# Shaping a minibinder for a Bacillus IS3 family transposase

The target is an IS3 family transposase from Bacillus, or possibly one domain of it, and the binder is a helical miniprotein of 86 residues. All structures and outcomes described here are a structural model's predictions, plausible but untested by experiment.

Target sequence: MCELQIQAIIRKKRRSHTGKPSRIFENLLDRQFQNRFFNEAFVTDITYISTSGGFRYVSVIQDLYNNEIVAWKLSKKMTYSLDTIALLKEKRNVYGCILHSDQGYQYTSHDYIKELAHLGIHGSHSRKGNCHDNACIESFFSHFKSECVYLNIFETDNELNERIENYIYFYNYQRFQKKLSHVAPIEYRCQMAA

Starting binder: GLEEEAERVAALFDGDEDKKEFAKSGFYALYLEVRDLRRGNYSPRAVRRFRKALRRIYALFRAQGFSDEEFFRFARKALAILRARR

Structure prediction before any mutation:
Amino acid sequence: MCELQIQAIIRKKRRSHTGKPSRIFENLLDRQFQNRFFNEAFVTDITYISTSGGFRYVSVIQDLYNNEIVAWKLSKKMTYSLDTIALLKEKRNVYGCILHSDQGYQYTSHDYIKELAHLGIHGSHSRKGNCHDNACIESFFSHFKSECVYLNIFETDNELNERIENYIYFYNYQRFQKKLSHVAPIEYRCQMAA
Amino acid sequence: GLEEEAERVAALFDGDEDKKEFAKSGFYALYLEVRDLRRGNYSPRAVRRFRKALRRIYALFRAQGFSDEEFFRFARKALAILRARR
Repeated sequence: MCELQIQAIIRKKRRSHTGKPSRIFENLLDRQFQNRFFNEAFVTDITYISTSGGFRYVSVIQDLYNNEIVAWKLSKKMTYSLDTIALLKEKRNVYGCILHSDQGYQYTSHDYIKELAHLGIHGSHSRKGNCHDNACIESFFSHFKSECVYLNIFETDNELNERIENYIYFYNYQRFQKKLSHVAPIEYRCQMAA
Repeated sequence: GLEEEAERVAALFDGDEDKKEFAKSGFYALYLEVRDLRRGNYSPRAVRRFRKALRRIYALFRAQGFSDEEFFRFARKALAILRARR
């Protein structure tokens, strides 16, 4: 019975046509996800983690230049994307950059749009129903889940936060990527700066 | 918006604030799972991942004291709302 109800839910065909978000940015990346300059274009996305204490949300900002994870935030609430932008601003000069996302609720809200405008950030949204526009950050989340989240049991939020920090350090400093000529994001950035 | 939709699902559990708050959080998790299913174009792999995620979400609802019927009411309403979104 449970599986049949789940199958019925999965099989129902989506109908389009309801609700517009408050604003949709034009897609400024235009399929040009590679060959970006340092600090030129960032992508942001959010995922969740199932813990014994409930659901937790991880917001991430990635530099498309070298796939570096520049800012991230763990939260009990899905609405913490503005905190992640504040962390990005602490680490990078963001004026004039592109910040790309999907058309999710948190990225089309009035507060998000106002903050981008305040910081001089050019917002960019993927096309509706087109998953290819976010491939880089989706790859990060795939690795993050398989290499960190699914391999561990987390008893406290502090433990989870520490494990995410350690994983992102590994990803940025040690995890080799074919796209980056088989070096890690930080090494790639350092080699190109020379 | 999505917050209003989460409140509509939480209303199934009016009279129990703990269940209401958990249901709102579960709705956001399910929102992200439906998004991922769409990003995978409903491929057999994406569908398998979605089913596995639903079973994990169900297990968490049970651990929080939701009955099978309560979870299925939640899931049915939540997925109906999420299916209508673009």

The binder lays its second helix across the target's strands. Binder residues Y28, A29, L32 and E33 meet a patch formed by target Y48, F55, Y57 and M78, while binder R35 and R39 reach a cluster of acidic side chains. The third and fourth helices lean against the target's N-terminal helix, around I6, I9 and I10, and the third also reaches target F55. The binder's tail ends beside target K12, R14 and R15.

Each step starts from the baseline, meaning the best design so far.

## R39M

Binder R39, on helix 2, forms salt bridges with target D45, D102 and E138. What happens when it becomes methionine?

The modelled interaction gets weaker, and the change is dropped. Methionine only brushes target D102, G129, N134 and E138. It keeps much of arginine's length but has no charge, so the likely cost is the loss of salt bridges to this acidic cluster.

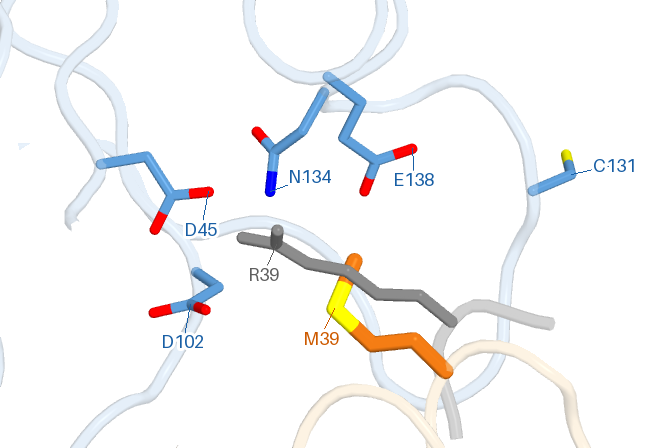
R39M, with the old side chain in gray, the new one in orange, and target D45, D102, C131, N134 and E138 in blue. Throughout, dashed lines are the polar contacts of just the one model drawn; the text follows the consensus of the predictions, so the two can differ.

## E33R

On the same helix, binder E33 rests against target Y48 and hydrogen-bonds to it. How does arginine fare here?

It makes the modelled interaction much weaker, so E33 stays. The binder can no longer be placed reliably, which leaves its new contacts unknown. A carboxylate can accept a hydrogen bond from a tyrosine hydroxyl, and the longer, positive arginine probably cannot fill that role.

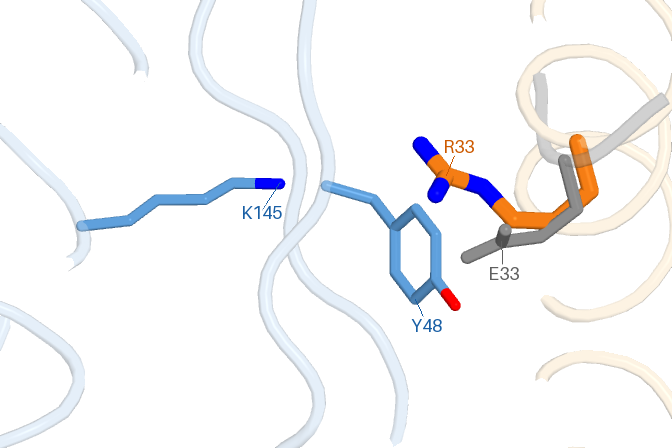
E33R beside target Y48 and K145.

## L32W

Binder L32, in helix 2, sits among target T47, Y48, Y57 and M78. What does tryptophan do in its place?

The modelled interaction becomes far weaker, and the baseline keeps leucine. No dependable arrangement of the complex emerges. With target residues already surrounding the leucine, there may be too little room for a rigid double ring.

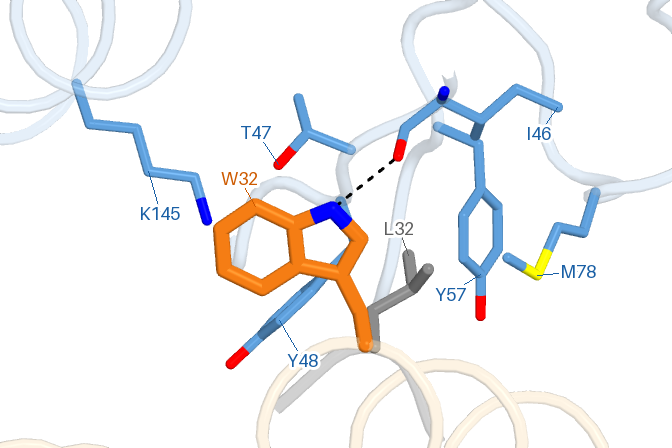
L32W among target I46, T47, Y48, Y57, M78 and K145.

## L32Y and R83K

What if binder L32, in that same pocket, becomes tyrosine while binder R83, which lies against target K12 from helix 4, becomes lysine?

Together they weaken the modelled interaction, and neither is kept. The binder's position is too uncertain for contacts to be read. Tyrosine may crowd the pocket, and lysine retains a positive charge where target K12 was close by, but this step cannot separate their effects.

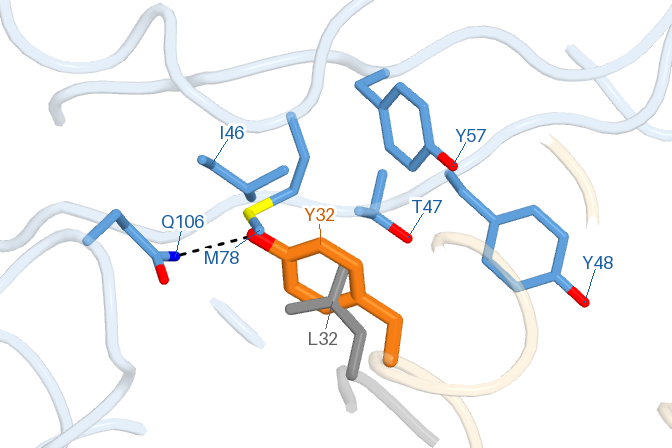
L32Y with target I46, T47, Y48, Y57, M78 and Q106.

## I57L

Binder I57, on helix 3, touches the ring of target F55. Does a change to its isomer, leucine, matter?

Yes, the modelled interaction gets much weaker, and isoleucine is retained. There is no trustworthy placement to show why. Since the two residues match in size and are both hydrophobic, the position of the branch may matter, either against target F55 or within the binder's own fold.

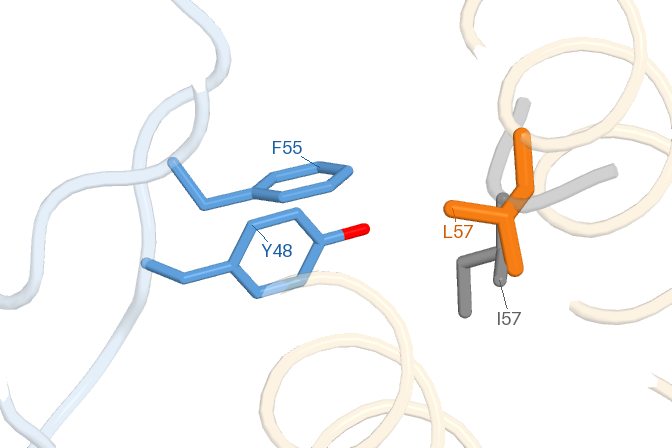
I57L near target Y48 and F55.

## L79I

How about the reverse exchange on helix 4, where binder L79, in contact with target I9, becomes isoleucine?

The modelled interaction stays about the same, and the baseline stands. Isoleucine still meets target I9. Nearby, binder R83 leaves target K12 and hydrogen-bonds to the backbone of target A8, while binder R86 is no longer close to the charge of target R14. These shifts bring no net gain, and either branched side chain seems adequate here.

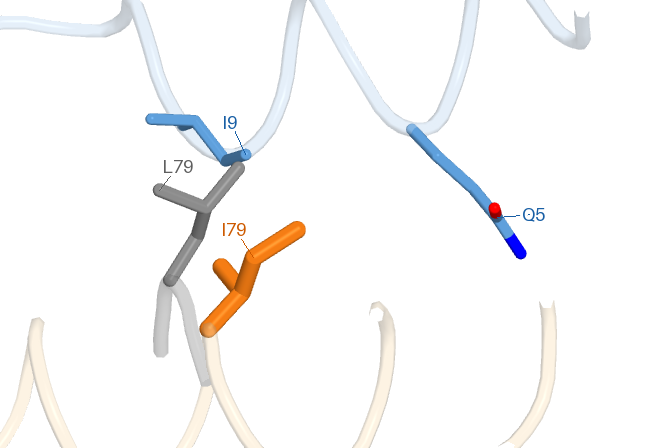
L79I next to target Q5 and I9.

## L32Q

What comes of putting glutamine in place of binder L32, between target T47, Y48, Y57 and M78?

The result is a far weaker modelled interaction, so the change is discarded. The complex has no well-defined geometry. Glutamine is near leucine in size, but its amide is costly to bury without hydrogen-bond partners. Taken with the aromatic changes, this suggests that the pocket selects for both shape and hydrophobicity.

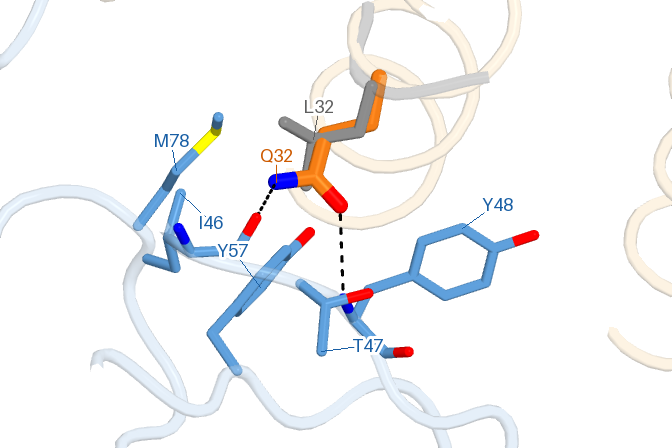
L32Q surrounded by target I46, T47, Y48, Y57 and M78.

## A29F

Binder A29, on helix 2, contacts target Y48 and F55, and its backbone hydrogen-bonds to target Y57. How does phenylalanine do among these rings?

With it, the modelled interaction is much weaker, and alanine remains. The binder finds no reliable seat on the target. Alanine probably lets the helix approach closely enough for its backbone hydrogen bond, whereas a large ring would hold the surfaces apart.

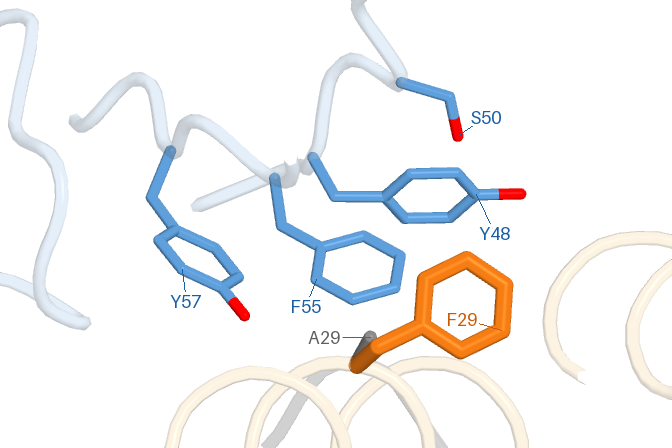
A29F with target Y48, S50, F55 and Y57.

## R55Y

Binder R55, on helix 3, makes a salt bridge with target E3. What follows when tyrosine replaces it?

The strength of the modelled interaction hardly moves, and the change is not adopted. Tyrosine has no lasting contact with the target. Elsewhere, binder V34 gains target I9, binder S25 loses a hydrogen bond to target Y57, and binder F72 leaves target Q5. The salt bridge appears dispensable, perhaps because binder R51 also pairs with target E3.

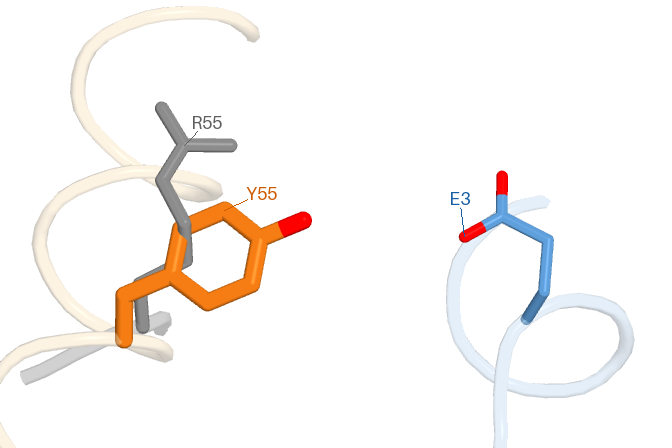
R55Y and target E3.

## R38Q and F72V

Binder R38, on helix 2, only grazes target R14, and binder F72, on helix 4, lies against target Q5. What if they become glutamine and valine, respectively?

The modelled interaction is essentially unchanged, so neither is carried forward. Q38 has no consistent partner, and V72 just skims target M1 and Q5. Binder R83 and R86 also lose their close approaches to positive target charges. Both changed positions may contribute little, or a gain from one may offset a loss from the other.

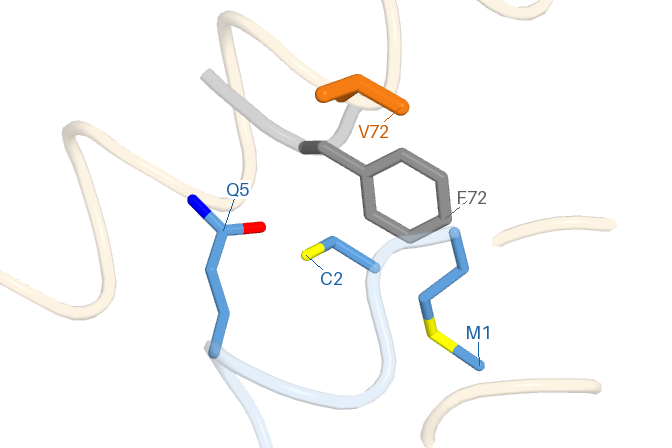
F72V near target M1, C2 and Q5.

## Y42L

Binder Y42, in the loop after helix 2, has only a glancing contact with target R14. What difference does leucine make?

Very little: the modelled interaction holds level, and tyrosine stays. Leucine settles against target I10, while binder R86 loses contact with target R14. The added hydrophobic contact may be worth little because binder V47 and F50 already cover target I10.

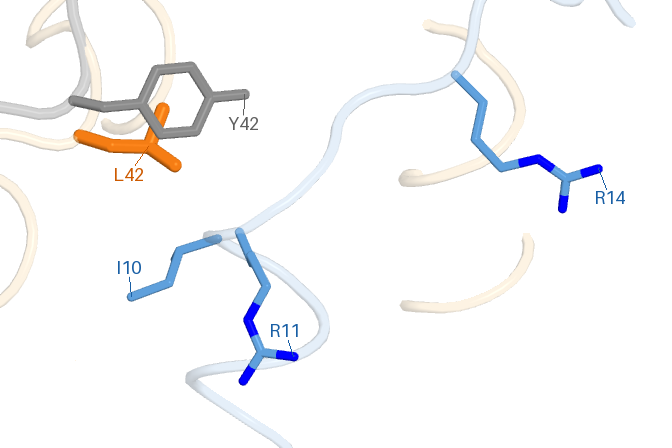
Y42L alongside target I10, R11 and R14.

## L60Q

Binder L60, on helix 3, rests on target S50 and F55. How does the design respond to glutamine there?

The modelled interaction gets stronger, and L60Q enters the baseline. Glutamine keeps both contacts and adds a hydrogen bond to the backbone of target T51. Binder S25 loses a hydrogen bond to target Y57, and binder F61 parts from target F55. Glutamine likely suits this edge of the aromatic patch because its carbon stem can lie along the ring while its amide reaches the loop backbone.

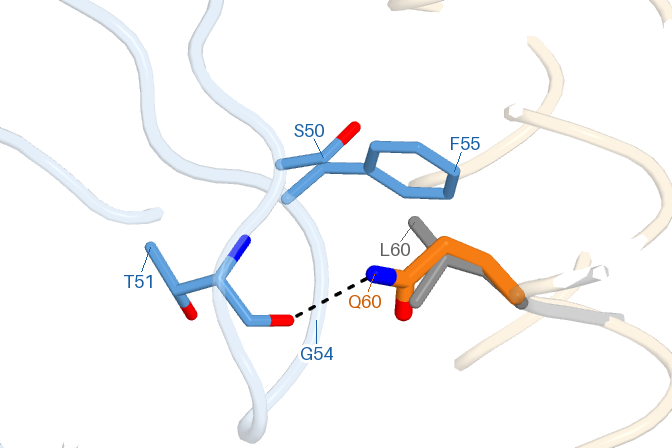
L60Q with target S50, T51, G54 and F55.

## R86Q

In this baseline, the binder's terminal R86 hydrogen-bonds to the backbone of target K13, and its own backbone bonds to target K128. What does a change to glutamine bring?

It strengthens the modelled interaction and is kept alongside L60Q. Glutamine makes only faint contact with target K12, K13 and K128, and binder R51 comes away from target I10, so the contacts do not explain the gain. One possibility is reduced repulsion from this lysine- and arginine-rich stretch of the target.

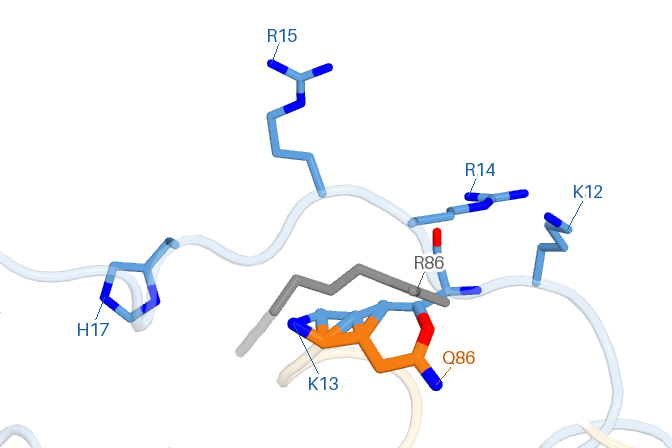
R86Q beside target K12, K13, R14, R15 and H17.

## L79F

Binder L79 now touches both Q5 and I9 on the target's N-terminal helix. What happens with phenylalanine?

The modelled interaction weakens sharply, and leucine is kept. The ring holds on to target I9 but loses Q5, while binder R85 gains a hydrogen bond to target Y105. That hardly accounts for so large a drop. As isoleucine is tolerated in the earlier baseline, the ring's bulk may disturb how the helices fit together.

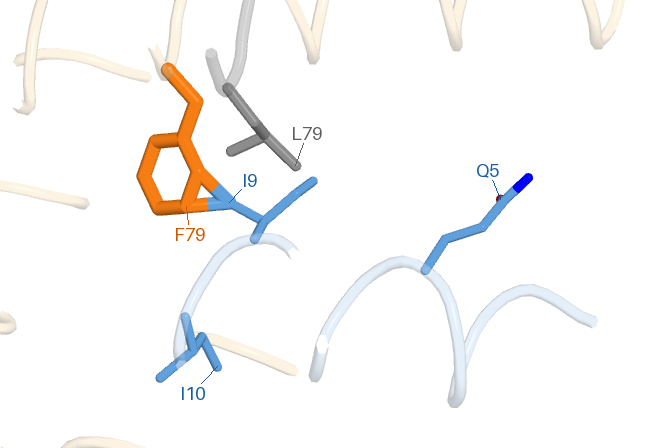
L79F next to target Q5, I9 and I10.

## L32P

How does proline fare in place of binder L32, the helix 2 residue contacting target T47, Y48, Y57 and M78?

It leaves the modelled interaction far weaker and is set aside. Where the binder sits becomes uncertain. Proline lacks leucine's reach and cannot donate a helical backbone hydrogen bond, so it probably underfills the pocket and distorts the helix.

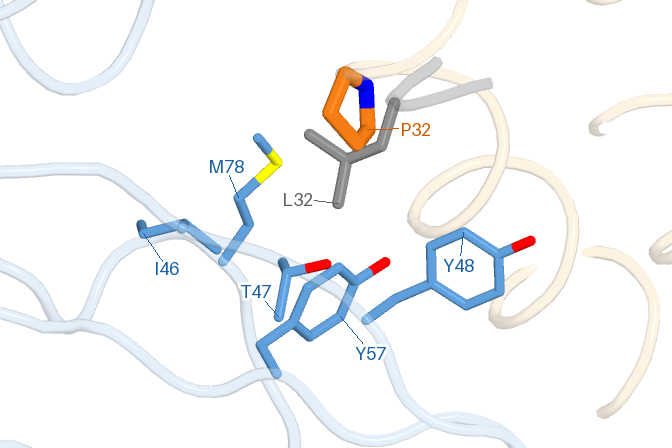
L32P among target I46, T47, Y48, Y57 and M78.

## E33D and R56E

Binder E33 contacts and hydrogen-bonds to target Y48, while binder R56, on helix 3, scarcely reaches target Y150. What if they become aspartate and glutamate, respectively?

The modelled interaction grows stronger, and both join the baseline. D33 preserves the contact and hydrogen bond with target Y48, and E56 has no stable target partner. Binder L32 now also reaches target I46, binder N41 hydrogen-bonds to target K12, and binder Y42 meets target R11. The shorter acid may seat helix 2 more closely, or the charge reversal may improve the overall electrostatics, but neither change can be credited alone.

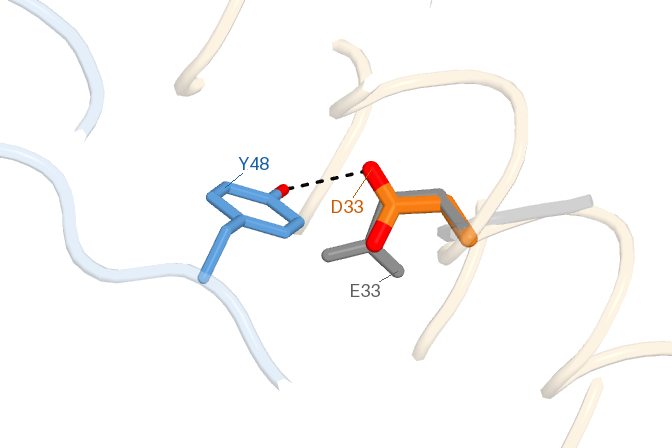
E33D and target Y48.

## The resulting design

The best design carries E33D, R56E, L60Q and R86Q. Its modelled interaction is much stronger than that of the starting binder, and its interface is predicted with confidence.

Final binder: GLEEEAERVAALFDGDEDKKEFAKSGFYALYLDVRDLRRGNYSPRAVRRFRKALREIYAQFRAQGFSDEEFFRFARKALAILRARQ

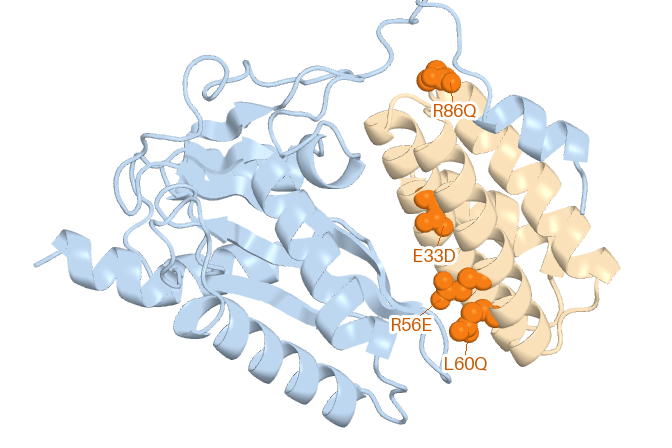
The whole final complex, with the target in pale blue, the binder in pale orange, and the side chains changed by E33D, R56E, L60Q and R86Q as orange spheres.

## What does this target want from a binder?

The predictions favor a close hydrophobic fit against target Y48, F55, Y57 and M78. On the binder, that means a small alanine at 29, leucine at 32 and isoleucine at 57. Against target I9, binder position 79 does best with a medium-sized aliphatic side chain, either leucine or isoleucine.

Around this core, they favor matched polar groups: arginine at 39 for target D45, D102 and E138, an acid at 33 for target Y48, and glutamine at 60 for the backbone of target T51. Binder R35 also pairs with the acidic cluster, though no step tests it. Neutral glutamine is preferred to arginine at 86, beside the target's basic loop, and D33 with E56 is favored as a pair. Binder positions 38, 42, 55 and 72 appear more forgiving, at least for the changes tried.

The predictions argue against aromatic bulk at binder positions 29, 32 and 79, glutamine or proline at 32, a positive charge at 33, loss of the charge at 39, and even the modest reshaping of I57 into leucine.